# Minibinder contacts with a Bradyrhizobium C-methyltransferase domain

## The starting design

The starting design was a 63-residue minibinder modelled against a C-methyltransferase domain-containing protein from Bradyrhizobium.

Target sequence: MELIDVQHIWTKGGSIRVTVQRAGGAKKPSAEVARFIAEEDRLGVDQPAYYAPYVKRIAAIRDELVAMADAAHAQGQLVAGYGVSVGTTALLPQFGLESKIDFLVDDDPKKGNVMAGPGYDIPILPPAALYERKPAFVVVFAWRYVDPIRAKHASYFAEGGKFVVPLPGISMVDSAV

Starting binder sequence: SEQEEAERLAELRREFLRKAAKEMRKLDPDDPNAPKRKEIPLPPSLYPALGVPPVIEIYVDEN

The binder's helix lay across target P48, Y51 and V55, with binder R13 forming a salt bridge to target E40. A central loop, around binder residues 44–53, reached target Y54, V86, L91 and L167. The binder's C-terminal strand paired with the backbone of target I16, V18 and V20.

All structures and binding effects described here were computed, and would need to be confirmed by experiment. Mutations refer to the binder, and each design was built on and compared with the best so far, called the incumbent.

## The helix and central loop

Design 1, E2D/A6Y/L27R, was predicted to be deleterious. In the incumbent, binder E2 rested on target V55, A6 fitted against target P48 and Y51, and L27 grazed target M1. The mutant could not be placed reliably. Tyrosine may have crowded the space that alanine occupied, but its effect was not isolated.

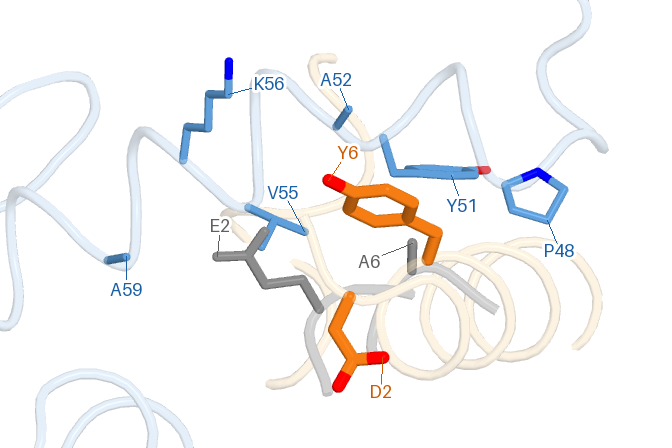
A6Y and E2D near target P48, Y51 and V55, with old side chains in gray, new ones in orange and target residues in blue. These views use one predicted model apiece and draw its polar contacts as dashes; the discussion ignores those that don't recur across predictions.

Design 2, S45E, left computed binding essentially unchanged. The loop serine lay at the fringe of target Y54, A90 and Q94. Glutamate made a hydrogen bond involving backbone with target Y54, and binder P44 gained contact with target A90, but the mutation was not kept.

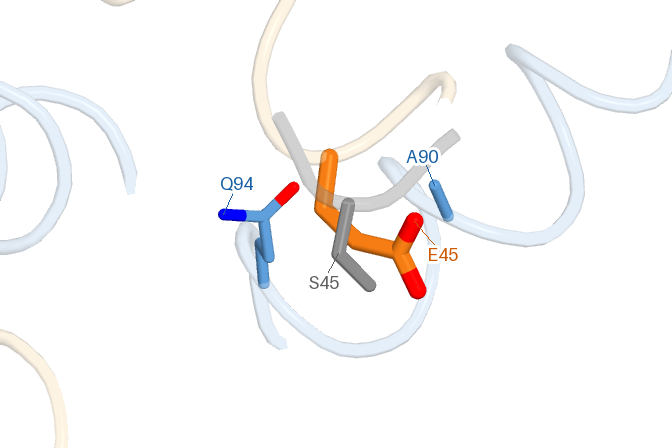
S45E beside target A90 and Q94.

With P48N in design 3, computed binding went up. The loop proline had touched target Y54, L91 and L167, and asparagine retained Y54 and L167. Binder P44 gained target G87 and A90, and binder E57 gained target S15, although the helix lost contacts with target D46 and Q47. Removing the proline ring may have let the loop settle more favorably. This became the incumbent.

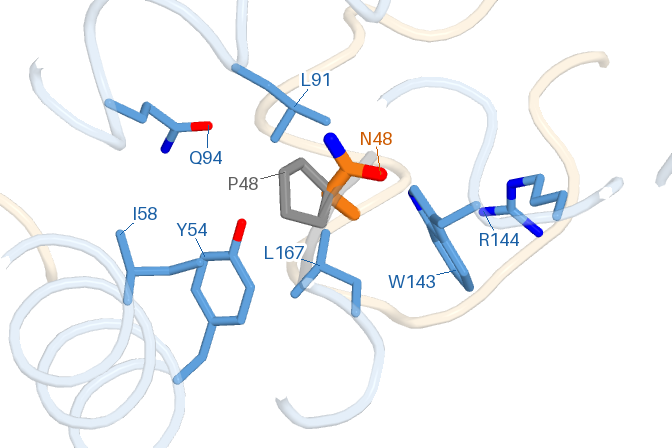
P48N among target Y54, L91, W143 and L167.

Design 4, A49V/P54Q, was more likely to bind, by the model. Valine offered more nonpolar surface to target Y51 and Y54, the rings alanine had touched. Binder P54 had only skirted the target, whereas glutamine lay against target G13 and formed a backbone hydrogen bond with G14. Unlike proline, it has an amide hydrogen that could extend the strand pairing. Binder R13 also gained a hydrogen bond to target Y51. Both mutations were carried forward, their contributions unresolved.

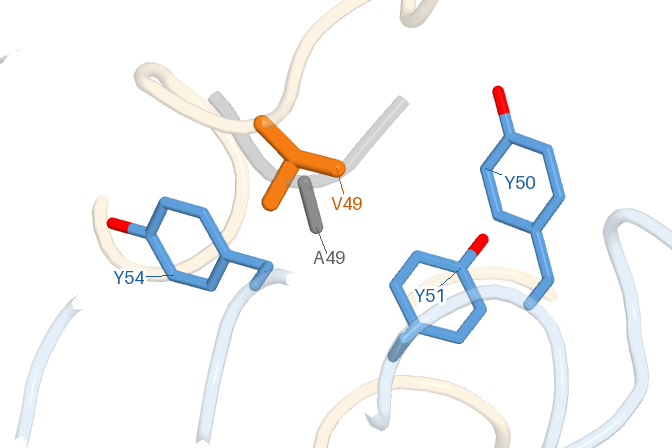
A49V beside target Y50, Y51 and Y54.

Y47L/V55A, in design 5, was predicted to be neutral and was not adopted. Leucine kept the tyrosine's contact with target V86 and its backbone hydrogen bond to target R144, but lost target G87. Alanine preserved the strand pairing with target I16. These backbone interactions may explain why smaller side chains were tolerated.

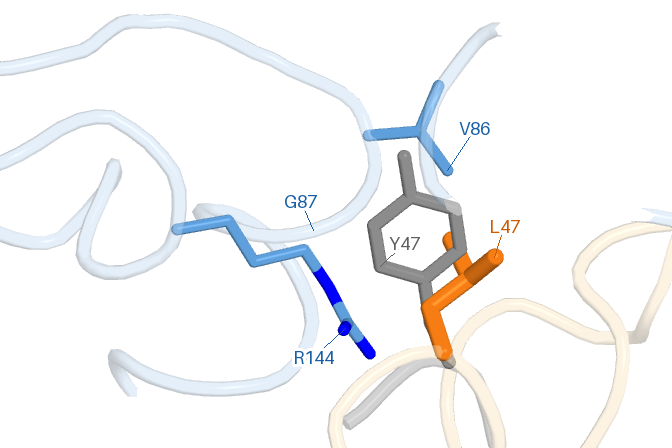
Y47L near target V86, G87 and R144.

## The paired strand and the helix face

In design 6, R13V/Q54D/I58M, computed binding fell sharply. Valine still touched target Y51 but lost the arginine's hydrogen bond to it, the salt bridge to target E40 and the contact with target V45. Aspartate kept the backbone bond to target G14 but left G13, while methionine touched target V18 as isoleucine had. Losing the long, charged arginine was a plausible cause, though not a separately tested one.

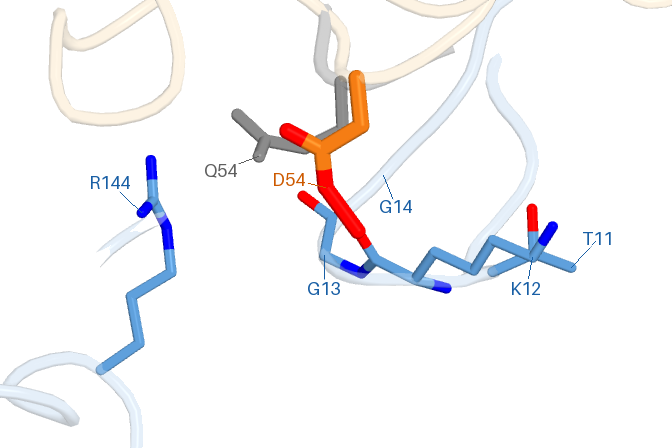
Q54D near target K12, G13, G14 and R144.

Design 7 carried L46I/D61E and was much less likely to bind, by the model. Binder L46 had rested on target Y51. Binder D61 had touched target I4, paired with the backbone of V20 and formed a salt bridge with K27. Both mutations were conservative, yet no dependable binding arrangement emerged. Altered branching or reach may have mattered, but the contacts could not explain the loss.

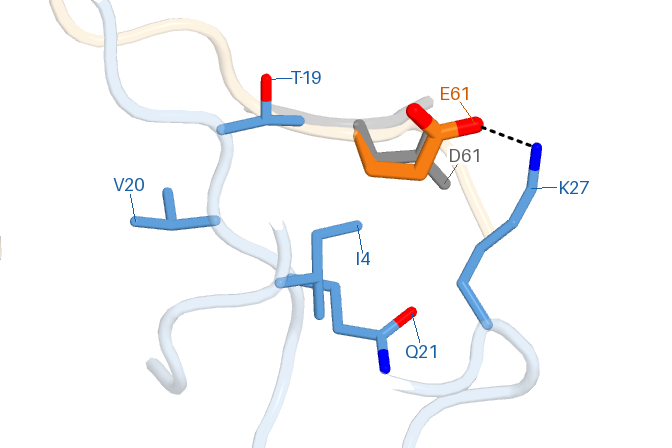
D61E near target I4, V20 and K27.

The combination A10I/R13G/E57P, design 8, was predicted to be strongly deleterious. The mutations affected binder A10, set against target Q47, P48 and Y51; R13, which bridged to target E40; and E57, which paired with target I16 and V18 and formed a salt bridge with R17. The mutant's placement was uncertain. Isoleucine adds bulk, glycine destabilizes helices and proline interrupts strand hydrogen bonding, so any could have contributed.

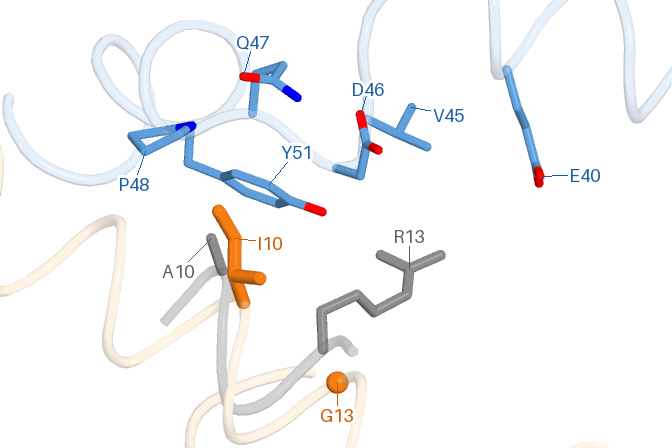
A10I and R13G facing target E40, Q47, P48 and Y51.

## The central loop and its junction with the strand

Computed binding rose for design 9, Y47R/V55A/E62L. Arginine retained the tyrosine's contact with target V86 and backbone bond to target R144, though not the contact with G87. Alanine kept the pairing with target I16, and position 62 made no persistent contact before or after. Since V55A also occurred in the neutral design 5, the difference presumably came from R47, L62 or both, for reasons the contacts did not reveal. All three mutations entered the incumbent.

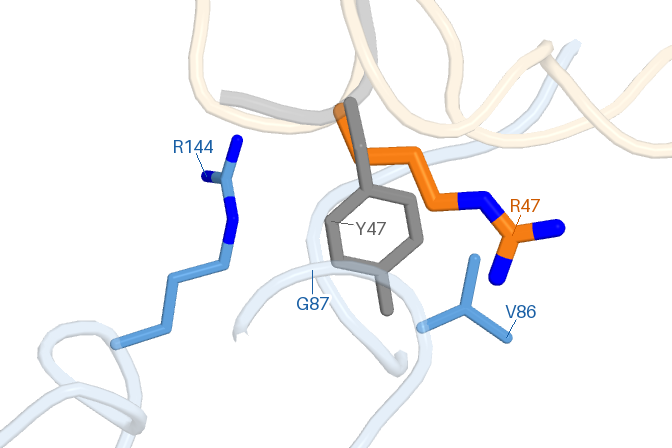
Y47R near target V86, G87 and R144.

Design 10, L27N/N48M, was predicted to be highly deleterious, and the model could not settle on a complex. Binder L27 had only brushed target M1. In this incumbent, however, binder N48 touched target Y54, L91 and L167 and formed hydrogen bonds with target W143 and the backbone of G87. Methionine lacks the amide for those bonds, a likely cost, although L27N could also have disturbed the binder's fold.

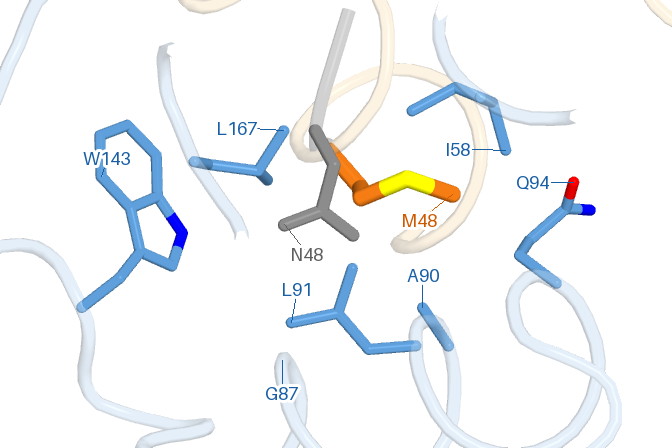
N48M among target G87, L91, W143 and L167.

With V49L/Q54F/A55V, design 11 showed a large drop in computed binding. Leucine still touched target Y51 and Y54 and added a backbone bond to target R144. Phenylalanine lay against target G13 and R144 rather than G13 and G14, and the backbone pairing at binder positions 54 and 55 survived. Elsewhere, binder R13 lost target Y51 and binder L50 lost target P168. The added bulk may have displaced neighboring contacts.

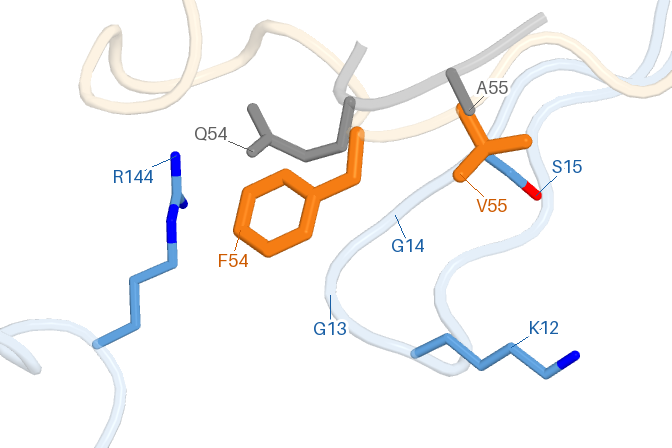
Q54F and A55V near target G13, G14, S15 and R144.

Design 12, the reversion N48P, was less likely to bind, by the model. Proline touched target Y54 and L91 but lost L167 and the hydrogen bonds to G87 and W143. New contacts with target K12 and S15 did not compensate. This agreed with design 3 and suggested that the site rewarded a small polar side chain amid its nonpolar surroundings.

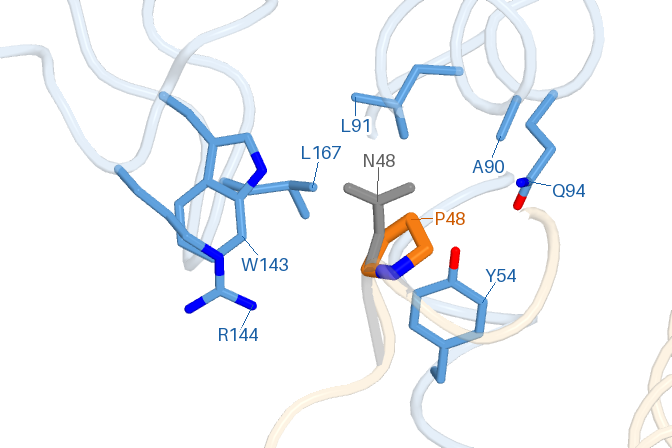
N48P among target Y54, L91, W143 and L167.

For L50Y/P53N/I56V, design 13, computed binding went down steeply. Tyrosine exchanged the leucine's contacts with target W143 and P168 for a hydrogen bond to target Y51, while binder R13 lost its own bond to that residue. Asparagine kept target I16 but lost S15, and valine still touched target V18. The new tyrosine may have competed with R13, although the mutations were not tested separately.

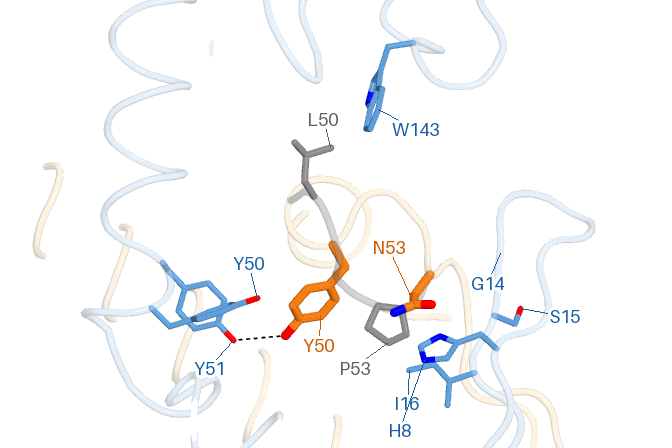
P53N and L50Y near target S15, I16, Y51 and W143.

## The helix face and flanking loops

Design 14 introduced A10L/P29Y/A55Y and was predicted to bind far more weakly. Each larger residue kept its predecessor's contacts and added others: L10 reached target D46, Y29 touched target Q21 and bonded to the backbone of R22, and Y55 touched target K12. Binder R13 and R14 formed salt bridges with target D46, but R13 again lost target Y51. The extra contacts may have come at the cost of a shifted helix.

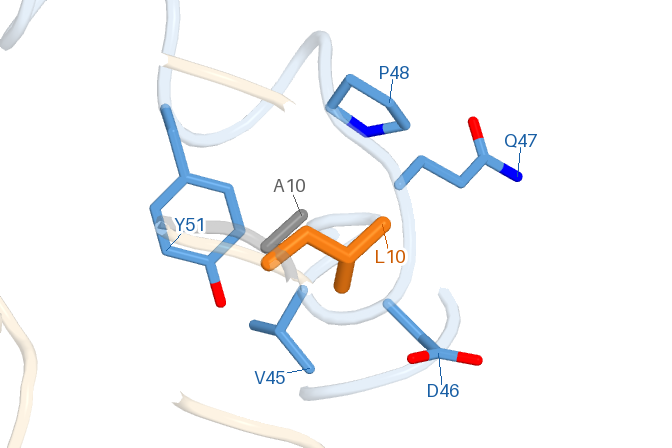
A10L facing target D46, Q47, P48 and Y51.

S45D, in design 15, was predicted to be neutral and was not retained. Like serine, aspartate made only glancing contact with target Y54, A90 and Q94. Together with design 2, this suggested a peripheral position with little to gain from negative charge.

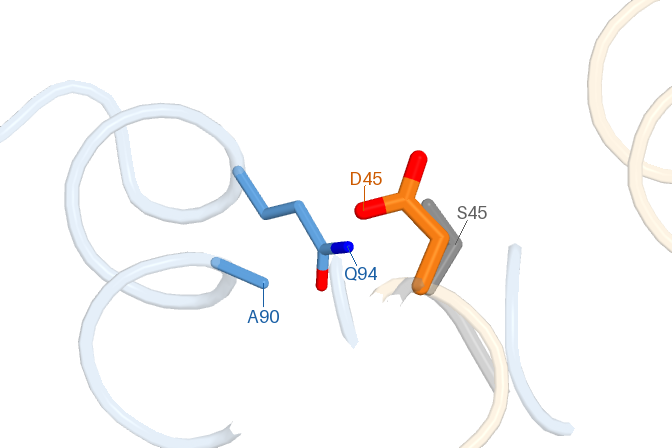
S45D beside target A90 and Q94.

Design 16, L50P, made no appreciable difference to computed binding, and the incumbent stood. Proline gave up target W143 and P168 but touched target Y54, while binder A6 regained target A52. The leucine's contacts thus appeared replaceable.

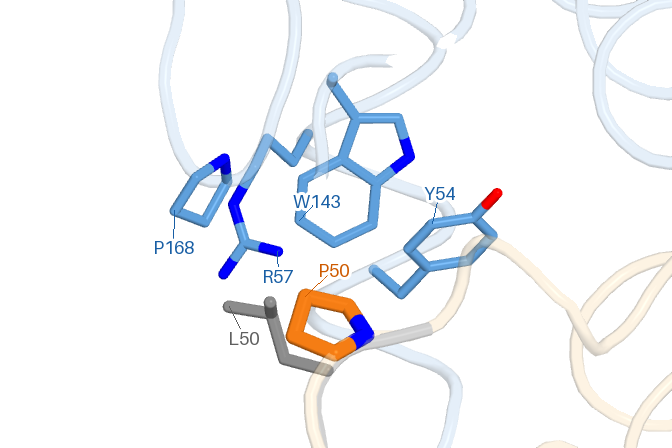
L50P near target Y54, R57, W143 and P168.

## The resulting interface

Design 9 was the best overall, combining Y47R/P48N/A49V/P54Q/V55A/E62L. Its interface was modelled with confidence, and its predicted binding was far better than that of the starting design.

Final binder sequence: SEQEEAERLAELRREFLRKAAKEMRKLDPDDPNAPKRKEIPLPPSLRNVLGVPQAIEIYVDLN

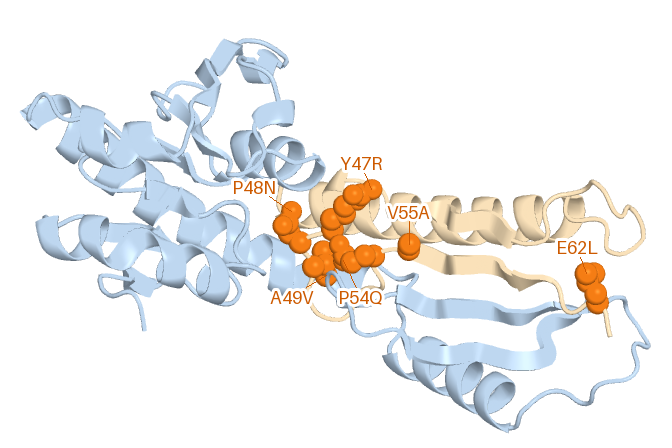
The final complex, with the target in pale blue, the binder in pale orange and side chains that differ from the start as orange spheres.

The predictions favored a binder that engaged this target through helix, loop and strand together. The helix had alanines at positions 6 and 10 against target P48 and Y51, and arginine at 13 reaching target E40 and Y51. In the loop, the best-supported preference was asparagine at binder position 48, able to bond with target G87 and W143. Beside it, nonpolar L46 and V49 covered target Y51, with V49 also touching Y54. The favored strand paired from target G14 to V20, beginning with glutamine at binder position 54 and including the acidic E57 and D61 opposite target R17 and K27.

Binder positions 45, 47, 50 and 55 tolerated some variation. The predictions argued against proline at 48 and, less directly because mutations came in groups, against methionine there, bulk at 6 or 10, aromatic residues at 50, 54 or 55, proline within the strand, and changes at 46 or 61. Above all, they disfavored combinations that removed binder R13 or drew it away from target Y51, even when new contacts formed elsewhere.